# Recognition of a bacterial toxin by a helical minibinder

The target was a toxin from Gammaproteobacteria, possibly a single domain of it. Its binding site comprised several strands and their flanking loops.

Target sequence: MQKKMSDRMHKIVIRPAAKKDIKKIWLYTYKYWGEQQADNYTNSLGEAINAIPVNPKIGSSIEHIRKGYRLYHFTHHFVIYRITSTTIDIVRVLGESMAIKRHL

Starting minibinder, 81 residues: MLEDVEKAIKLMKRRLKKAKSEKEAEELQLIVNLLLIIRGQWEEFSQAERERIVSGLKKGDPASAMKAGDKGVQKALDAAD

The two are predicted to dock like this:
């Protein structure tokens, strides 16, 4: 991809609910696997989120649920995000396993 | 039965790996994602919902599972607003 496309990439905006989701993921991972694993995983998740503007259509379209929204599966979590003209809004980060319910 | 959901996930992932077009891959990826979501929220469903999901999956028809997954995504989005 040409560098000039990256100069106009969408800005990442992390909504409050997604921030809370990520904090809960860190706390759950810390509880079961310790601080280094919690840091490593949430850093990897952050890197995956920050890569979305490079390929905004990486997630599955969920237009039938809500216009402009996509569902991206990263490792053990789903990133639900919205594409606007200028931003990639990270709306939620949901766990894929039943163990998330026990933590929450 | 949650094990039936697990079997459906494995089957859809195998089909996704063998997808022959971008459109087929996108459709299968969505099905896999929604199945993974209902697996993670399994205890939130009523017994009637669980039975409906499992019945469809055993017939090779994921429609009820996909609707349940859609509802889970919608609920998560509503809570964010």

The binder's helices 2 and 4 met the target's strand residues L71, F78, I80 and L94, bordered by the loops carrying H64, R66 and E96. All structures and effects here were computed, and none was confirmed by experiment. Each variant carried mutations in the binder and was compared with the incumbent, the best design up to that point.

## Helix 2 and the periphery

The first variant combined L30Y and I37N in helix 2, where L30 had touched target S60 and I37 had rested on target L71 and F78. Its predicted grip was far looser, and it was dropped. No reliable pose emerged. Asparagine would suit that hydrophobic patch poorly, although the tyrosine could also have contributed.

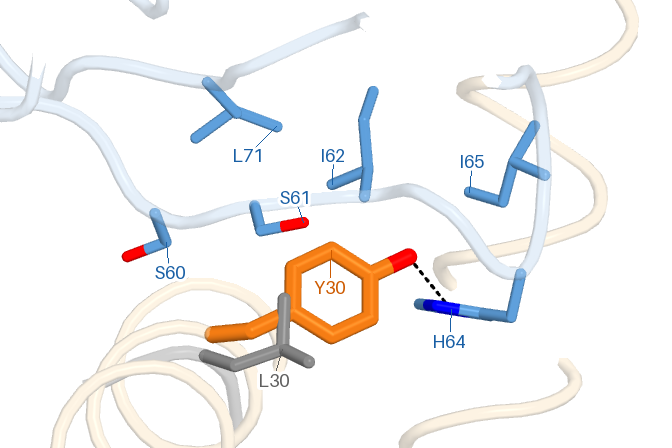
L30Y beside target S60, I62, H64 and L71, with the old side chain gray, the new one orange and the target's residues blue. The close-ups each come from a single predicted structure, whose polar contacts are dashed; only those that persist from model to model count as bonds in the text.

L30Y was next paired with D81T, which removed the terminal aspartate's salt bridge to target R66. The predicted effect was much weaker binding, and the incumbent stayed. Y30 lay against target S60, I62, H64 and L71 and hydrogen-bonded to H64, while T81 found no lasting partner. Either the ring's bulk or the lost charge could have been responsible.

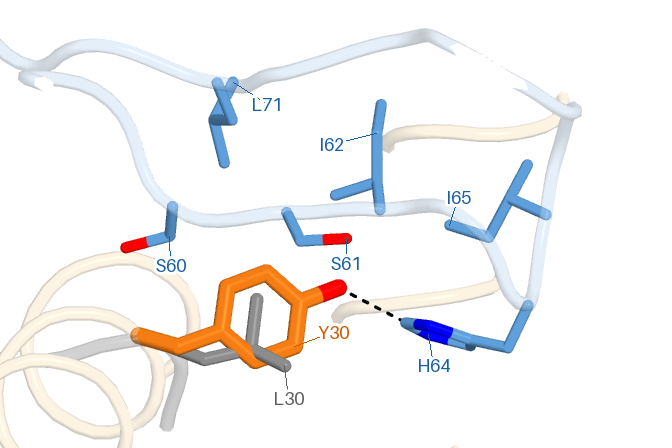
L30Y among target S60, I62, H64 and L71.

G40F replaced a helix 2 glycine that only grazed target E96 and S97. With it, predicted binding weakened sharply, and it was rejected. The ring did reach target G95 and M98, but it probably crowded a loop that glycine had allowed to approach closely.

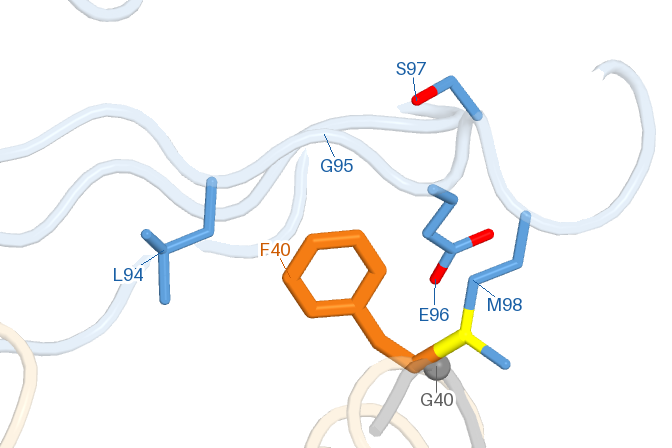
G40F beside the target stretch from L94 to M98.

L2R altered a helix 1 residue that had no persistent target contact. Given this mutation, the model expected essentially unaltered binding, and it was not adopted. The arginine also stayed clear of the target, consistent with a position outside the interface.

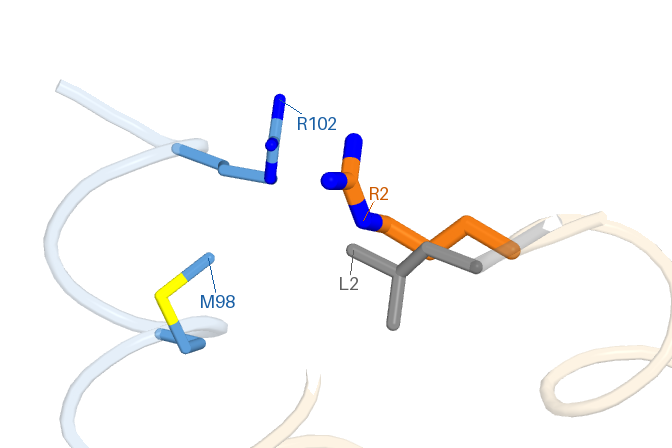
L2R shown with target M98 and R102.

L77Q and A80L came together. L77, in helix 4, had nestled among target R66, Y69, I80 and V91, and A80, just past the helix, had touched target R92. The variant's modelled grip was far looser, so it was discarded. Its pose was too uncertain to interpret. A polar amide in a largely hydrophobic pocket was a plausible cause, as was added bulk at position 80.

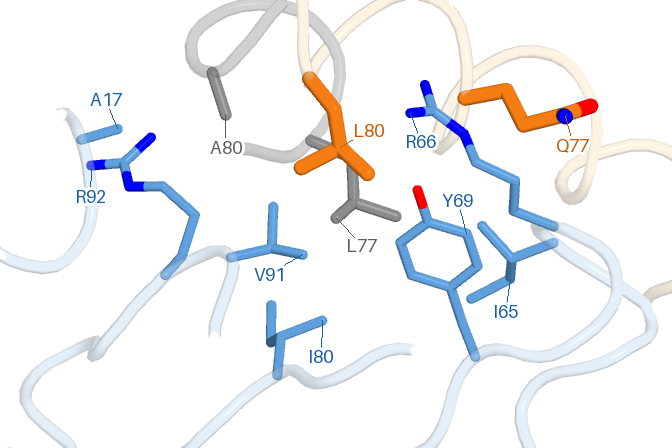
L77Q and A80L, laid onto the earlier design's pose, near target R66, Y69, I80, V91 and R92.

E43D in helix 2 and G72A in helix 4 changed residues that made no sustained contact with the target. The computed effect was stronger binding, and this variant became the incumbent. D43 only brushed target R102, and A72 remained out of contact, so the contacts explained little. Alanine favors helices more than glycine does and may have steadied helix 4, but neither mutation was tested alone.

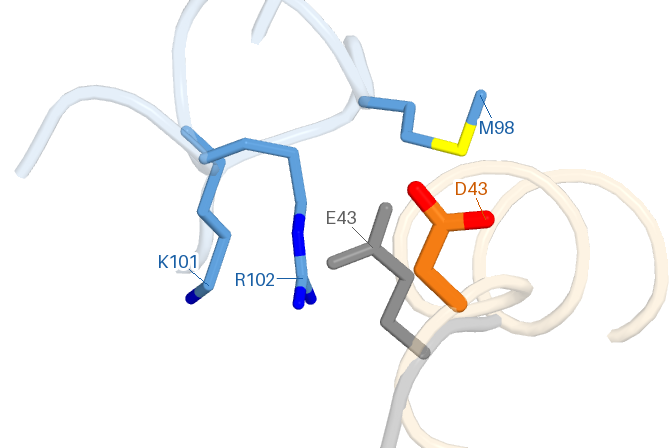
E43D near target M98, K101 and R102.

## The patch around target L94

A76L enlarged a helix 4 residue that touched target L94 and made a backbone hydrogen bond to target R92. With it, predicted binding improved, and the mutation was carried forward. L76 kept the hydrogen bond, while binder Q41 took over the contact with L94. Binder R39 exchanged its salt bridge with target E96 for a hydrogen bond to that residue's backbone, and the binder's contacts with target S60 and V91 lapsed. The leucine may have helped by resettling the helices on the site.

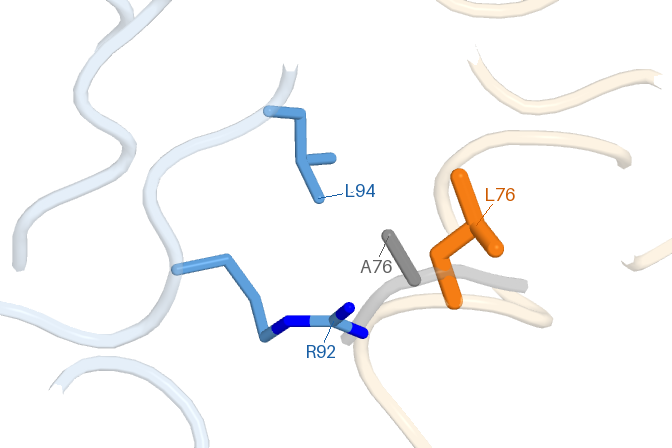
A76L beside target R92 and L94.

Q41E put a charge on the helix 2 glutamine now resting against target L94. Given this change, the model expected greatly diminished binding, and the incumbent stood. E41 lost steady contact with the target. Binder R39 regained its salt bridge, but the L76 hydrogen bond disappeared, as did binder L36's contact with target E96. In this setting, the carboxylate apparently found no partner to offset the cost of approaching a hydrophobic surface.

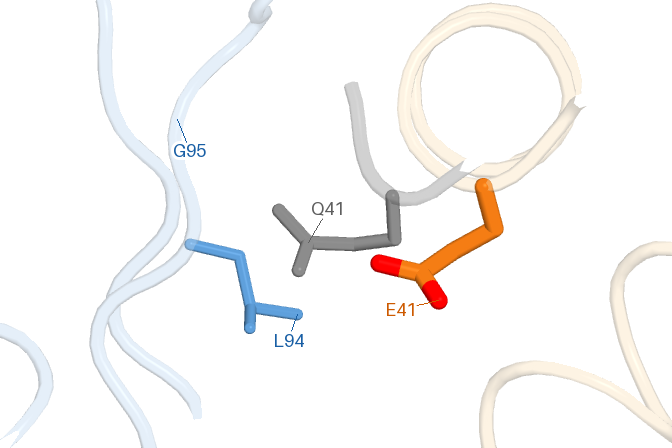
Q41E near target L94 and G95.

L30T was combined with L76D. By then, L30 only skimmed target S61, I62, H64 and L71, while L76 held its backbone bond to target R92. The computed grip was far looser, and both mutations were set aside. D76 kept that bond and touched target L94, and T30 made only glancing contact. The pose shifted, adding salt bridges to target R70 and E96 but pulling binder I37 off target L71. The new ion pairs seemingly could not repay the disturbed packing.

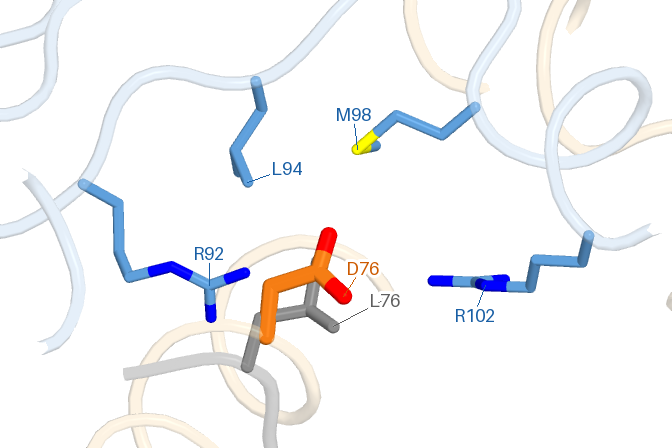
L76D with target R92, L94, M98 and R102.

L76D was then made alone, replacing the same leucine beside target R92. The predicted effect was again much weaker binding, so leucine was retained. The backbone bond survived, but D76 lay against target L94, binder Q41 left it, and binder R39 reverted to its salt bridge. The aspartate thus sufficed for a large predicted loss, probably because it placed a charge against a hydrophobic side chain.

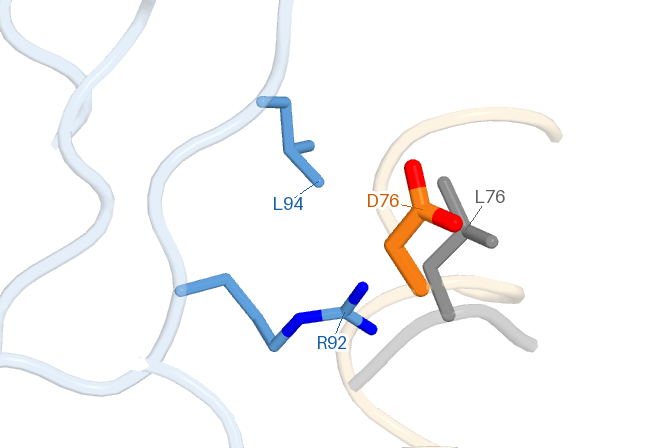
L76D against target R92 and L94.

## The R66 pocket and the flanks of helix 2

L77W and D81W replaced the leucine seated among target R66, Y69 and I80 and the aspartate now bridging target R15 and R66. With both, predicted binding weakened greatly, and they were rejected. W77 additionally reached target I62 and I65, and W81 covered target I80, V91 and R92. However, the pose moved, and helix 2 lost contacts with target L94 and E96. The large rings may have levered the binder out of register.

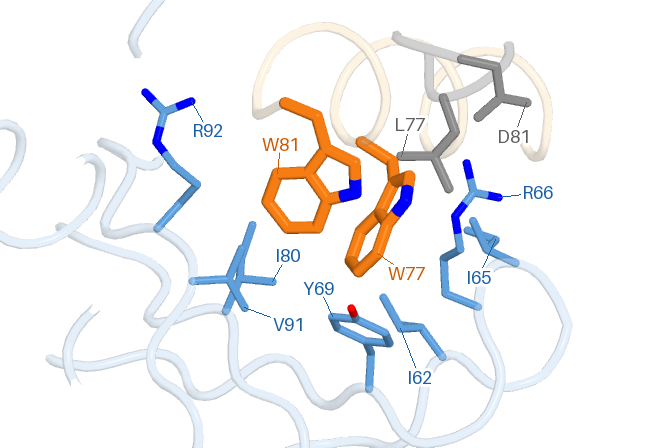
L77W and D81W among target I65, R66, Y69, I80 and R92, with the old binder laid onto the new pose.

L77F changed the same pocket leucine, alongside L36R at a helix 2 residue touching target F78 and E96. Given this pair, the model expected far poorer binding, and neither was kept. R36 preserved its contacts and formed a salt bridge with E96, while F77 spread toward target I62 and I65. Binder D70 and V73 lost their hold on target H64 and I65, suggesting that the ring displaced that loop, though the arginine could not be excluded.

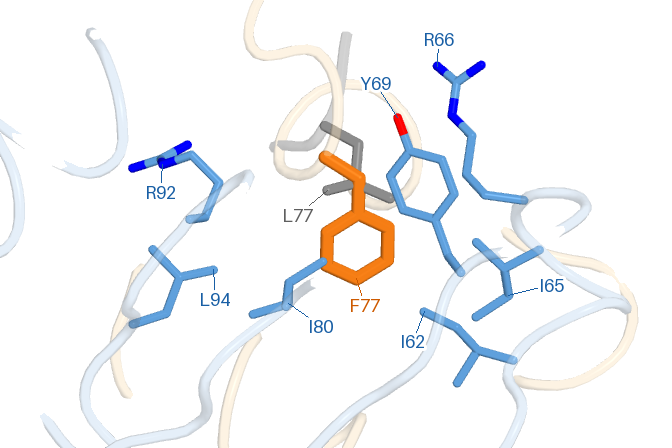
L77F among target I62, I65, R66, Y69 and I80.

G40Y and D81W removed the glycine lying lightly along target G95 to M98 and the salt bridges to target R15 and R66. The variant's predicted grip was far looser, and the incumbent remained. Y40 pressed on target G95 and E96, binder L36 and R39 lost contacts with E96, and W81 had no stable partner. Crowding, as proposed for G40F, may have compounded the lost charge.

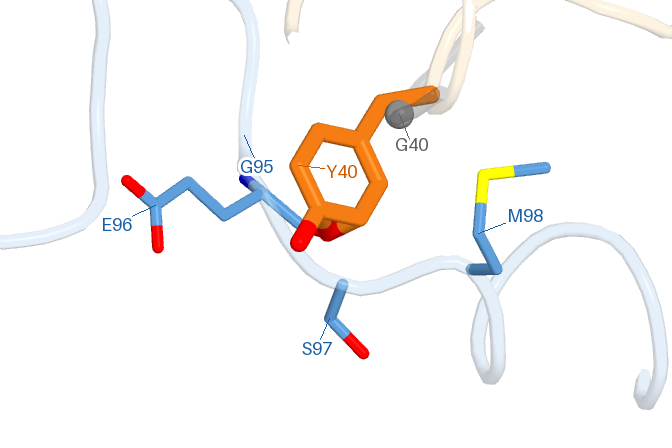
G40Y beside target G95, E96, S97 and M98.

Q41F replaced the glutamine on target L94, while D81N neutralized the side chain paired with target R15 and R66. The modelled effect was much weaker binding, and the pair was dropped. F41 still touched L94, but N81 merely grazed R15. The missing salt bridges offered the simplest explanation, although the phenylalanine was never tested separately.

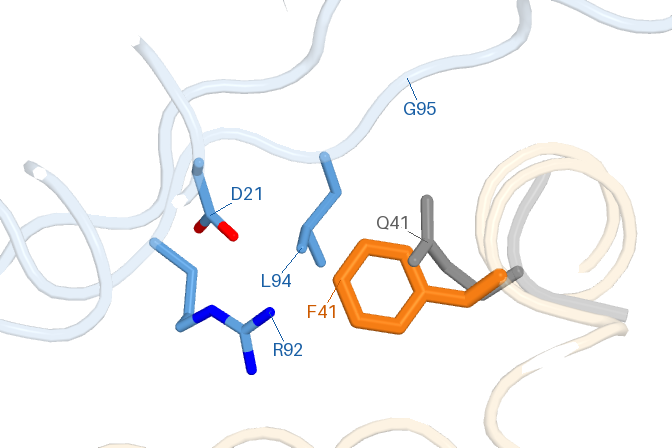
Q41F near target R92, L94 and G95.

L30R and D43K added positive charge to helix 2, where L30 had lightly met the target's H64 loop and D43 now touched target M98. With them, modelled binding fell steeply, and neither was adopted. R30 scarcely engaged the target, and K43 lost contact. The pose shifted, giving binder N33 new hydrogen bonds but costing contacts with target L94 and E96. Repulsion between K43 and nearby target R102 may have contributed.

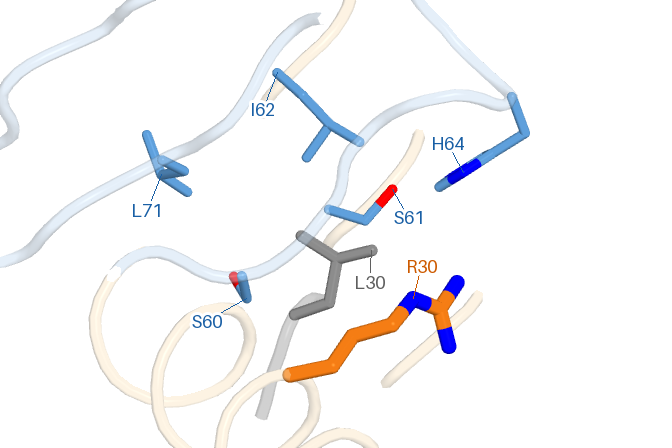
L30R near target S60, S61, I62, H64 and L71.

M66W, at a helix 4 residue just touching target H64, accompanied D81W, which again removed the bridges to target R15 and R66. Given both, the model expected greatly diminished binding, and the incumbent held. W66 lay against H64 and hydrogen-bonded to it, while W81 leaned on R15. These contacts apparently could not replace the ion pairs, though either tryptophan might have been costly.

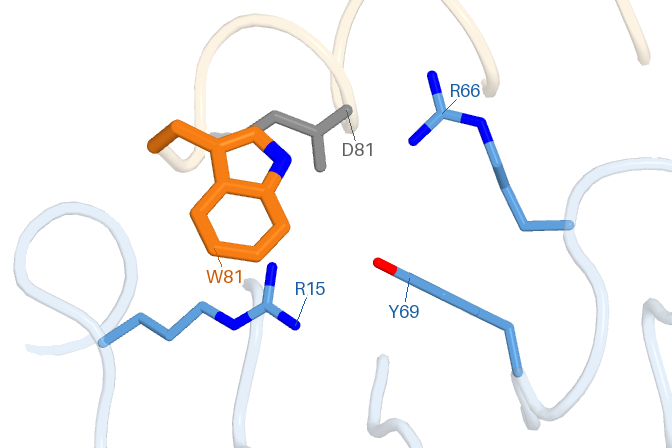
D81W with target R15, R66 and Y69.

## The H64 and E96 loops

D70Q altered a helix 4 aspartate that hydrogen-bonded to target H64 and touched target I65. The predicted grip was about as tight as before, so the aspartate stayed. Q70 lay against both residues without the hydrogen bond, and binder L77 gained a backbone bond to target R66. That particular bond to H64 therefore seemed replaceable.

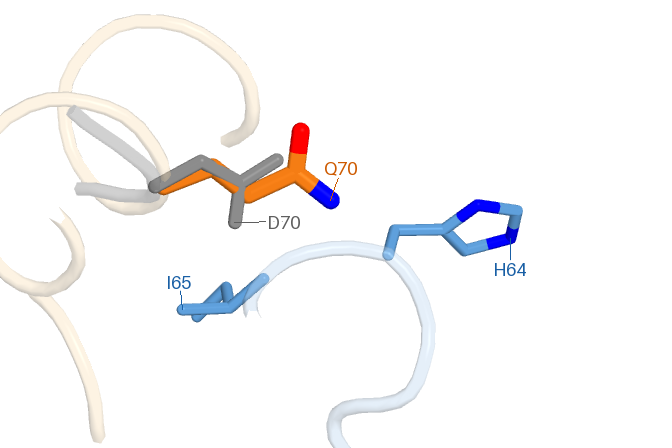
D70Q beside target H64 and I65.

L36K and Q41E changed the leucine touching target F78 and E96 and the glutamine on target L94. The predicted effect was stronger binding, and the variant became the incumbent. K36 kept both contacts, E41 stayed on L94 and hydrogen-bonded to the backbone of target G95, and binder R39 reached target S97. Since Q41E alone had fared so badly, the lysine probably changed its setting, perhaps by offsetting the added negative charge near E96. Whether L36K would help alone remained unknown.

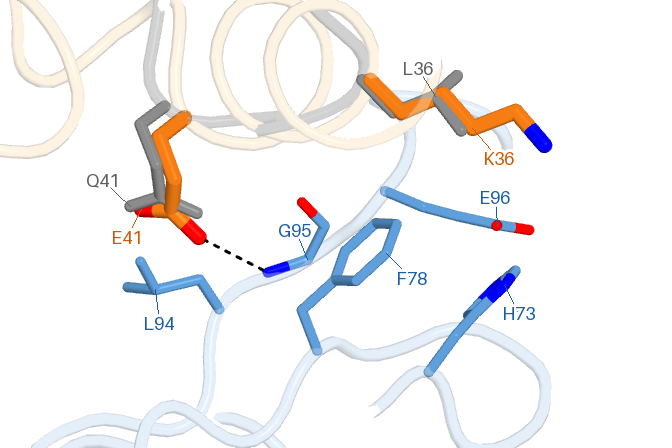
L36K and Q41E with target H73, F78, L94, G95 and E96.

## The assembled interface

The best design carried L36K, Q41E, E43D, G72A and A76L. It had a confidently modelled interface and was predicted to bind far better than the starting design.

Final sequence: MLEDVEKAIKLMKRRLKKAKSEKEAEELQLIVNLLKIIRGEWDEFSQAERERIVSGLKKGDPASAMKAGDKAVQKLLDAAD

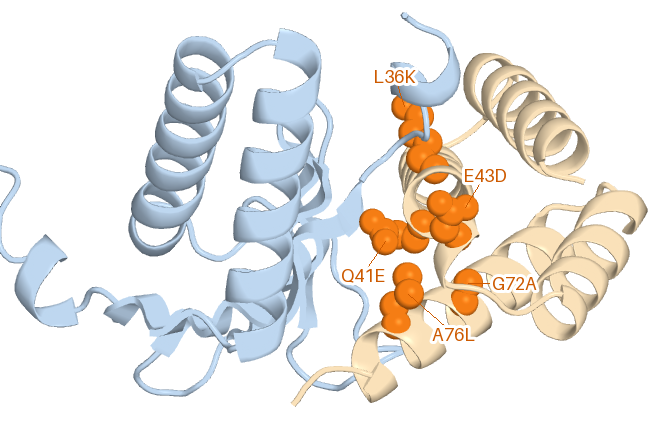
The whole final complex, with the target pale blue, the binder pale orange and the side chains that differ from the start as orange spheres.

The predictions favored aliphatic side chains at the center: binder I37 over target L71, F78 and L94, L76 beside L94, and L77 against target R66, Y69 and I80. Around them, binder V73 met target I65, D78 paired with target R66, and R39 bonded to the backbone of target E96. Glutamate at binder position 41 was favored only with lysine at 36, whereas position 70 accepted aspartate or glutamine.

The predictions argued against an aromatic ring in place of binder G40 and against aspartate at 76. More tentatively, because those mutations always came in pairs, they favored keeping binder L30, I37, L77 and D81, although D81 was not among the final pose's main contacts. Across the site, they preferred modest side chains that let both helices stay seated over large rings that added local contact.